# Mutating an antibody against a glutaredoxin domain

The target is a glutaredoxin domain-containing protein: MKKVSIYSTPWCVYCKMAKKFFEANKINFEEHDVASDAKSRDEMIKKTGQMGVPVIDVGGKIVIGFDQLKLKELLGLK

The starting antibody, numbered sequentially along each chain, is: VH: QVQLQQSAAELARPGASVKMSCKASGYSLTDLVIHWIKQRPGQGLEWIGYIYLESGLTEYNQKFRDKTTLTADKSSSTAYMQLSSLTSEDSAVYYCAREAGYSQVLAYWGQGTLVTVSA VL: QAVVTQESALTTSPGETVTLTCRSSTGAVALLGNANWVQEKPDHLFTGLIGGTSNRMPGVPARFSGSLIGDKAALTITGAQTEDEAIYFCALGYGKDRVFGGGTKLTVL

Predicted complex (target, then binder):
Amino acid sequence: MKKVSIYSTPWCVYCKMAKKFFEANKINFEEHDVASDAKSRDEMIKKTGQMGVPVIDVGGKIVIGFDQLKLKELLGLK
Amino acid sequence: QVQLQQSAAELARPGASVKMSCKASGYSLTDLVIHWIKQRPGQGLEWIGYIYLESGLTEYNQKFRDKTTLTADKSSSTAYMQLSSLTSEDSAVYYCAREAGYSQVLAYWGQGTLVTVSA
Amino acid sequence: QAVVTQESALTTSPGETVTLTCRSSTGAVALLGNANWVQEKPDHLFTGLIGGTSNRMPGVPARFSGSLIGDKAALTITGAQTEDEAIYFCALGYGKDRVFGGGTKLTVL
């Protein structure tokens, strides 16, 4: 199973949708709250050059935003 | 390019309810998240809440939770907001706005629906 | 509870750089992770400019930039133009809520 990480904030609507998508597809994920965790925030900015969330890392491949088609492709879904 | 078209102005009496609409059209109509914002004359903006059209998932500013009901018809890309138990404090222009994906910006706004509550 | 504070009015001239600020009553904006800037032009014409503190929307002129300055969010207009005369609202995220500032009326003379 590819390692999935999500960089998120508590108030982010598309982050909430991404997490629900993972749960519905039984995808385990690690969540990084970039509002409260400065190290995770710096890591996200280094990886992407920007501050918007969600940022989703699927086995080292970065998806900026909740792009269901790209996530399905990377996760081997449907 | 998304365009949001809101329903016509409403004139109502105190104690009544009104329901307004926000129809999205144009490109990229998937995963619509529509926010609602209140602007009273000479006042700033107040965030009311949002609805995710695909699932009907809503979140409300607690101030508006007993005043407003957000619903949607995803087949027509239309969000609705109902205001209940109207008072003069509800007289305002109400806007819908689409949140752009990862940027969390209220990028595209409707033209507003004027609600006038008059005895 | 949270209060978002903006300058009530600012005046600039065409070609000058002007910076609008947005302060949270609860602490440094950097800890919130998200500031939005919205422009209101006459006849209630609203346009989103900046989200995620620094992400400019497509179609928004490059002279608009968002940043953090100290404990505040900032909108900078580098080389202001007469069409930039408008009211600028900041919105900050607080959990699932959003709170707008009172807006800054920018006059370009």

All structures and binding outcomes here are computed predictions, not laboratory measurements.

1. Is it a downgrade to mutate heavy E to P at position 99, heavy Y to S at 102 and light G to N at 33? These residues meet target Y14, V53/I64/G65 and, faintly, W11, respectively. Yes, a predicted downgrade, with no reliable pose. Proline cannot donate a backbone hydrogen bond, and serine offers little packing surface, so either could contribute.

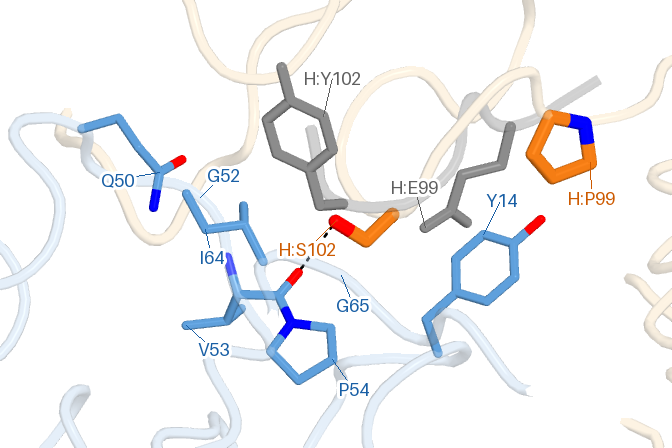
Heavy Y to S at 102 and E to P at 99 near target Y14, V53 and I64, with old side chains gray, new ones orange and target residues blue. Each close-up shows one of several predicted models, with close polar atoms joined by dashes; the text follows the consensus of the predictions, so the two can differ.

2. Does affinity go up or down with heavy V to Y at position 33, Y to F at 50 and Y to S at 52, plus light N to L at 55? The heavy residues cover target V13, Y14 and M17; light N55 grazes Q50 through G52. Down, the prediction says, and placement becomes uncertain. Tyrosine may crowd the helix while serine leaves M17 uncovered.

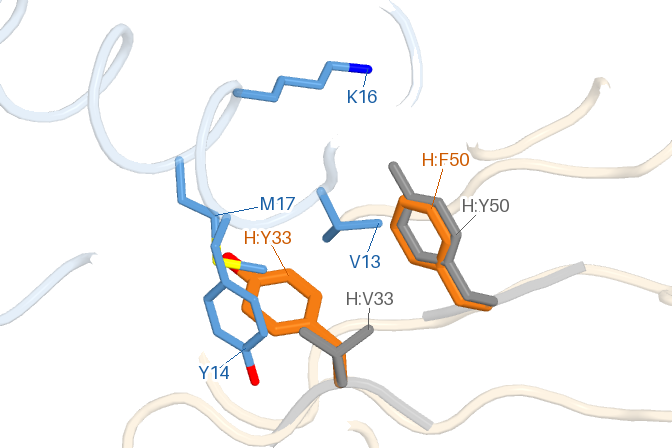
Heavy V to Y at 33 and Y to F at 50, overlaid on the earlier pose beside target V13 and Y14.

3. What happens to engagement with heavy D to N at position 31, light L to M at 31 and light S to I at 54? Heavy D31 hydrogen-bonds to target Y14 and Q68; the light residues skim A35 and M51, respectively. Probably far stronger engagement, and this becomes the working design. Heavy N31 keeps those bonds and adds target F66's backbone, plausibly because an amide can donate as well as accept. Light M31 reaches R41, and both new light side chains rest against M51, a natural hydrophobic partner. The mutations share the credit.

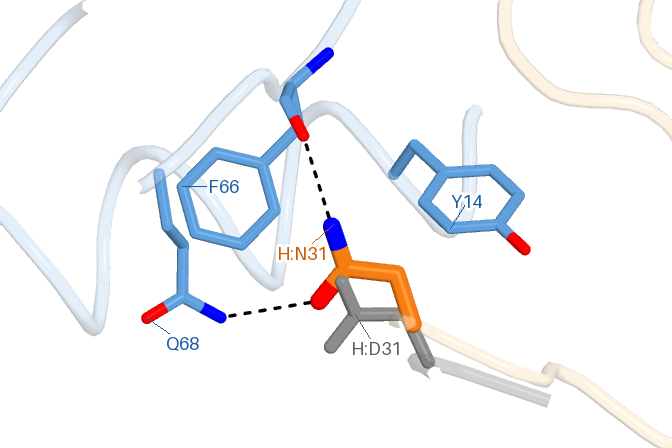
Heavy D to N at 31 with target Y14, F66 and Q68.

4. How does binding respond to heavy L to T at position 57 and Y to F at 102, with light I to V at 54 and G to S at 95? In order, these touch target K20, the Q50/G52/V53/I64 patch, M51 and, lightly, P10/W11. Predicted binding improves, and this candidate becomes the working design. Heavy F102 and light V54 preserve their contacts, while heavy T57 adds M17. The backbones of light S95 and G33 now hydrogen-bond to target K16 and W11, respectively, which may secure the light-chain loops.

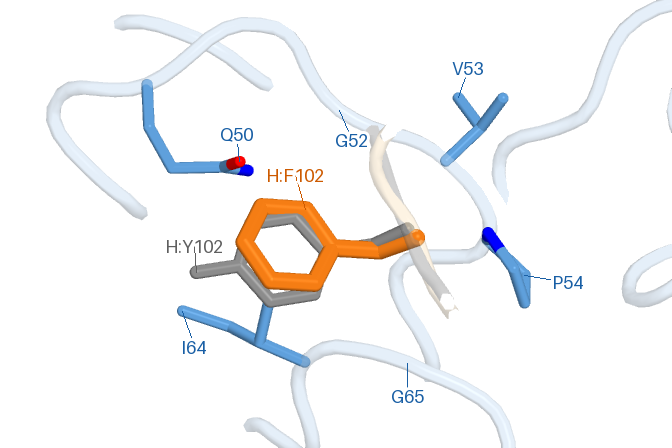
Heavy Y to F at 102 among target Q50, G52, V53 and I64.

5. Is there an affinity gain from heavy E to P at position 99, F to Y at 102 and Q to D at 104, plus light V to S at 54? These contact target V13/Y14, the V53 patch, C12 and M51, respectively. No, predicted affinity falls sharply. Heavy P99 loses the Y14 hydrogen bond, heavy Y102 shifts to G65 through D67, and light S54 hardly reaches M51. New bonds from heavy D104 to the V13/Y14 backbone apparently cannot compensate.

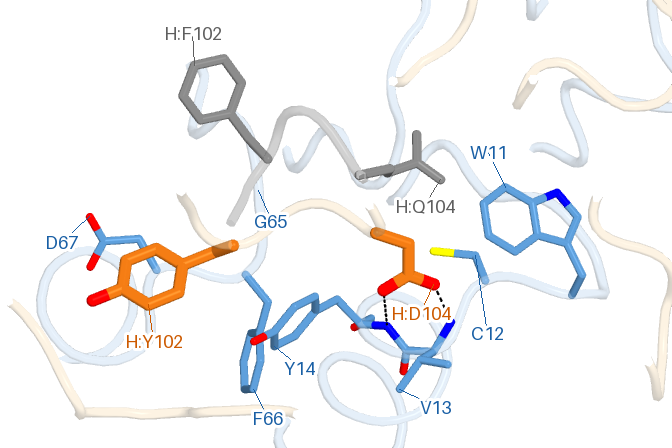
Heavy F to Y at 102 and Q to D at 104 near target V13, Y14 and F66, with the old binder overlaid on the new pose.

6. Is the antibody a weaker binder with heavy E to L at position 99 and G to E at 101, plus light L to G at 32 and V to S at 54? The heavy pair borders target Y14, light L32 touches V34 and R41, and both light residues meet M51. Yes, much weaker in the model, with no dependable pose. Stripping hydrophobic cover from M51 is one plausible cause.

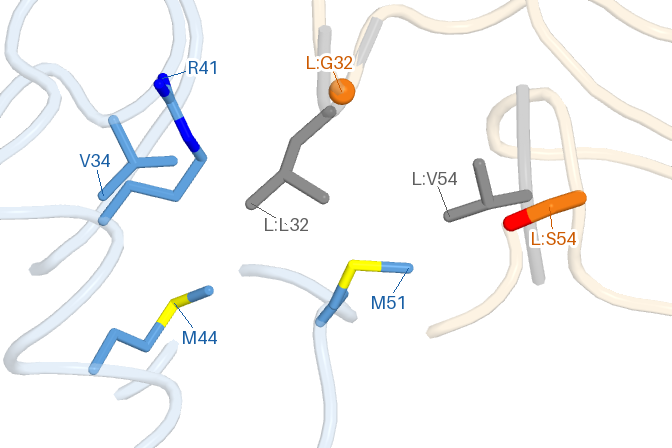
Light L to G at 32 and V to S at 54 near target V34, R41 and M51.

7. Should heavy Y to I at position 50, with light G to P at 93 and Y to F at 94, count as a downgrade? Heavy Y50 lies against target V13; the light pair brushes W11. Yes, a large predicted downgrade. Light P93 gains packing against W11, but the shorter heavy I50 scarcely reaches V13. Heavy N31 also loses its F66 and Q68 bonds, suggesting the disturbance spreads.

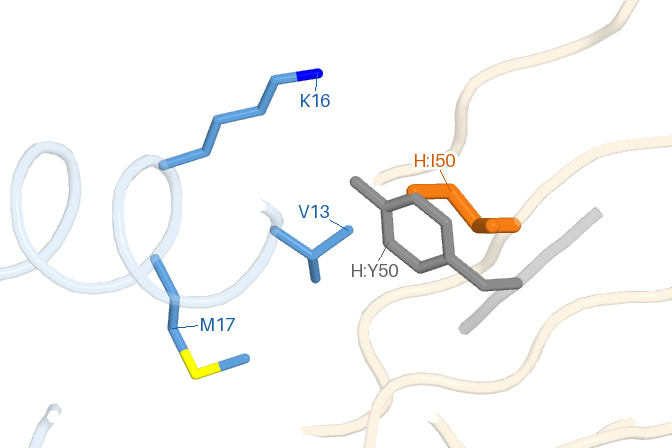
Heavy Y to I at 50 beside target V13, K16 and M17.

8. Which way does affinity move with heavy Y to R at position 50 and Y to K at 52, plus light A to H at 30 and N to D at 34? The tyrosines contact target V13, M17 and Q68; both light residues touch W11. Steeply down, by prediction. The pose changes, and none of the replacements holds a lasting contact. Charged groups probably suit the hydrophobic V13, M17 and W11 poorly.

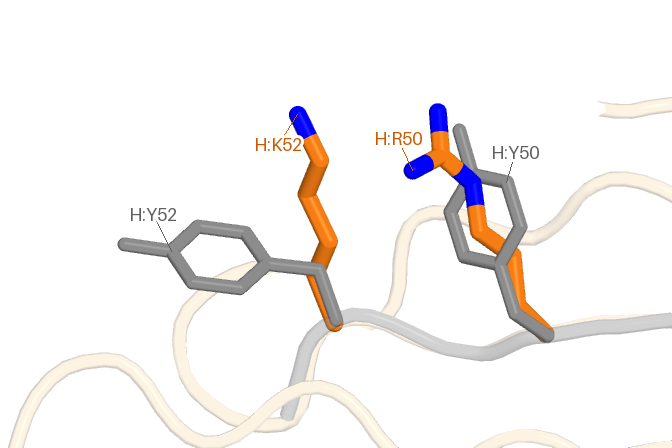
Heavy Y to K at 52 and Y to R at 50, with the old binder overlaid on the new pose and no target residue close enough to draw.

9. What follows from heavy Y to N at position 50, G to V at 101 and F to Y at 102, plus light G to M at 93? The aromatics cover target V13 and the V53 patch; the glycines skirt Y14/V53 and W11. Probably far weaker engagement, without a credible pose. Asparagine may leave V13 bare, and the glycine sites may lack room.

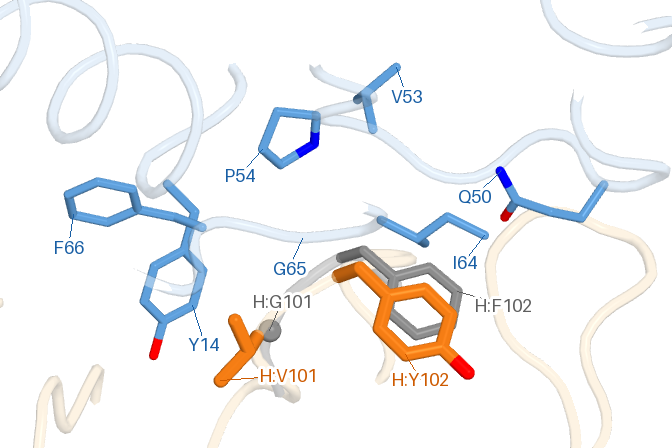
Heavy F to Y at 102 and G to V at 101 near target Y14, V53 and I64.

10. How does binding fare with heavy E to L at position 99 and Q to S at 104, plus light G to N at 33 and N to K at 55? The heavy pair spans target C12 through Y14, light G33 bonds to W11, and light N55 grazes M51/G52. Predicted binding is badly impaired, and no pose is convincing. Leucine may fit poorly beside Y14, or the light loop may need glycine's flexibility.

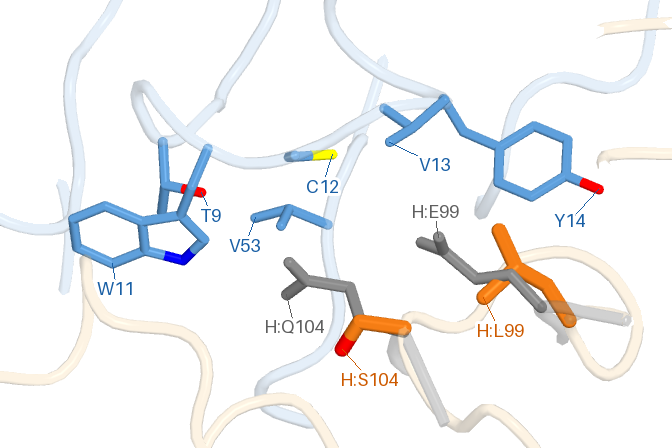
Heavy E to L at 99 and Q to S at 104, overlaid on the earlier pose near target C12, V13 and Y14.

11. Do heavy N to Y at position 31, heavy F to Y at 102 and light N to E at 55 raise affinity? Heavy N31 bonds to target Y14, F66 and Q68, heavy F102 occupies the V53 patch, and light N55 skims M51/G52. No, modelled affinity drops greatly. Heavy Y102 keeps the same contacts, but heavy Y31 forfeits the F66 and Q68 bonds. Heavy E99 and light G33 lose their bonds too, and together these losses likely outweigh a new one between heavy Q104 and target T9.

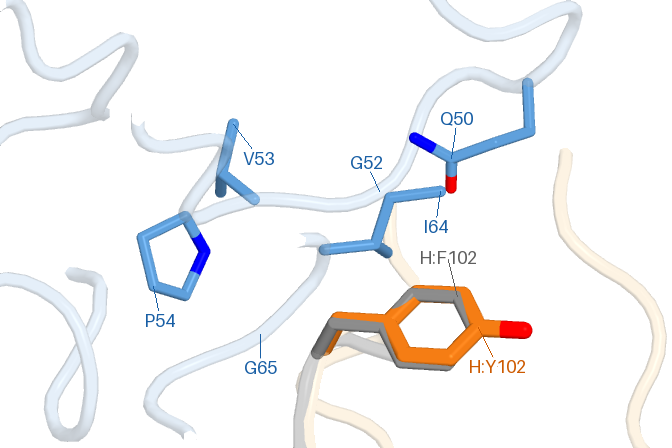
Heavy F to Y at 102 among target Q50, G52, V53 and I64.

12. Does binding weaken with heavy T to S at position 57 and E to S at 59, plus light L to H at 32 and G to D at 33? Heavy T57 touches target M17/K20, heavy E59 salt-bridges K16, and the light pair meets V34/R41/M51 and W11. Yes, predicted binding is far weaker, with the pose unresolved. Serine cannot preserve the salt bridge, and histidine may suit leucine's site poorly.

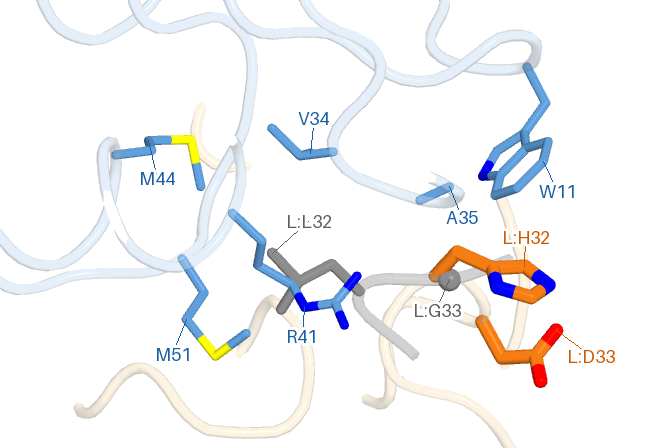
Light L to H at 32 and G to D at 33 near target W11, V34, R41 and M51.

13. Is it a step down to mutate light L to M at position 32, N to H at 34, V to S at 54 and R to K at 98? Light L32 and V54 share target M51, N34 lies against W11, and R98 brushes W11/V13. Yes, a big predicted step down, with no trustworthy placement. Without contacts to inspect, the cause is unclear, though serine again removes hydrophobic surface beside M51.

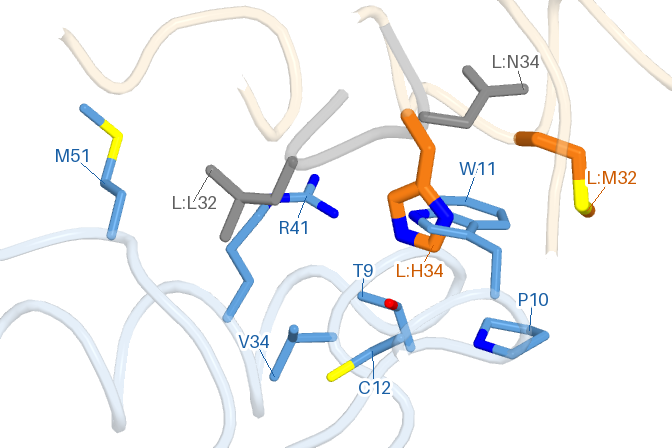
Light L to M at 32 and N to H at 34, overlaid on the earlier pose near target W11, V34 and M51.

14. Does affinity rise or fall with heavy V to L at position 33 and T to F at 57, plus light N to S at 55 and S to N at 95? The heavy residues meet target V13/Y14 and M17/K20; light N55 grazes M51/G52, and light S95 bonds to K16. It is predicted to fall a long way. The larger heavy side chains keep their packing partners, but the backbone bonds from heavy 33 to Y14 and light 95 to K16 vanish. Extra bulk may push the loops out of position.

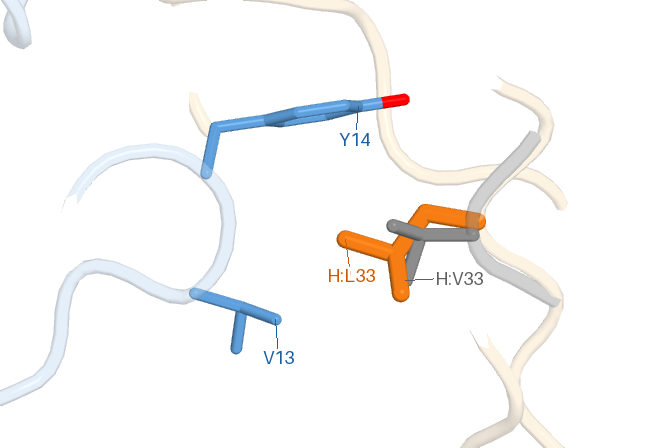
Heavy V to L at 33 beside target V13 and Y14.

15. What do heavy E to D at position 59, heavy E to F at 99 and light L to Y at 32 do to engagement? The originals hold target K16, V13/Y14 and V34/R41/M51, respectively. Probably much weaker engagement. The pose changes: heavy D59 loses the salt bridge, heavy F99 moves to Q50, and light Y32 lands on Y14, M17 and F66. The new rings may not fit the original sites.

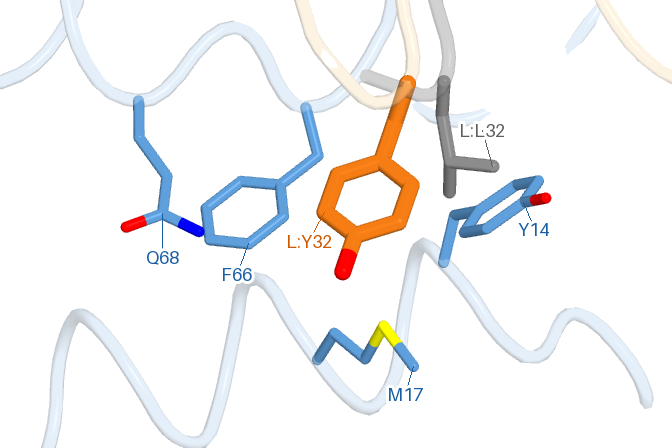
Light L to Y at 32 near target Y14, M17 and F66, with the old binder overlaid on the new pose.

The best design is candidate 4, which also carries mutations from candidate 3. It is predicted to bind far better than the start, with moderate confidence in its interface: VH: QVQLQQSAAELARPGASVKMSCKASGYSLTNLVIHWIKQRPGQGLEWIGYIYLESGTTEYNQKFRDKTTLTADKSSSTAYMQLSSLTSEDSAVYYCAREAGFSQVLAYWGQGTLVTVSA VL: QAVVTQESALTTSPGETVTLTCRSSTGAVAMLGNANWVQEKPDHLFTGLIGGTVNRMPGVPARFSGSLIGDKAALTITGAQTEDEAIYFCALGYSKDRVFGGGTKLTVL

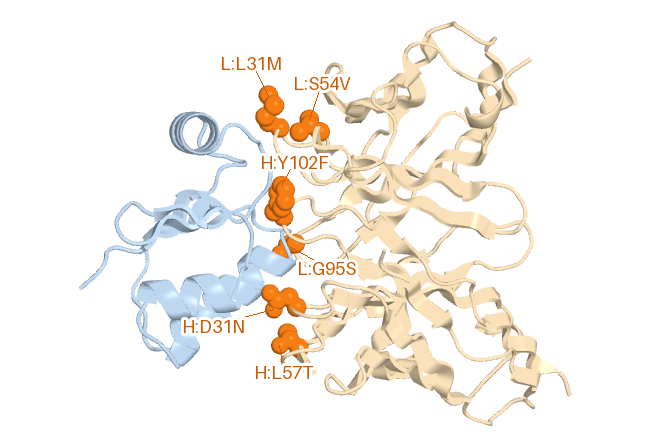
The final complex, with the target pale blue, the binder pale orange and side chains that differ from the start as orange spheres.

So what does this target want? Along the target helix spanning V13 to K20, the predictions favor a compact heavy V33 and T57, aromatic heavy Y50 and Y52 over V13 and M17, heavy E99 beside Y14, and heavy E59 reaching K16. Light S95 adds a backbone bond to K16, while an amide at heavy 31 links to F66 and Q68.

Around the target's loops, they favor a ring at heavy 102 against Q50, G52 and I64, with its backbone paired to V53. Hydrophobic light M31, L32 and V54 cover the R41/M51 region, and small light A30, G33 and N34 surround W11.

The predictions disfavor candidates that replace heavy Y50, heavy E99 or light G33, enlarge heavy V33, or put serine at light 54. Every candidate combines several mutations, so these preferences are inferences, and none is tested alone.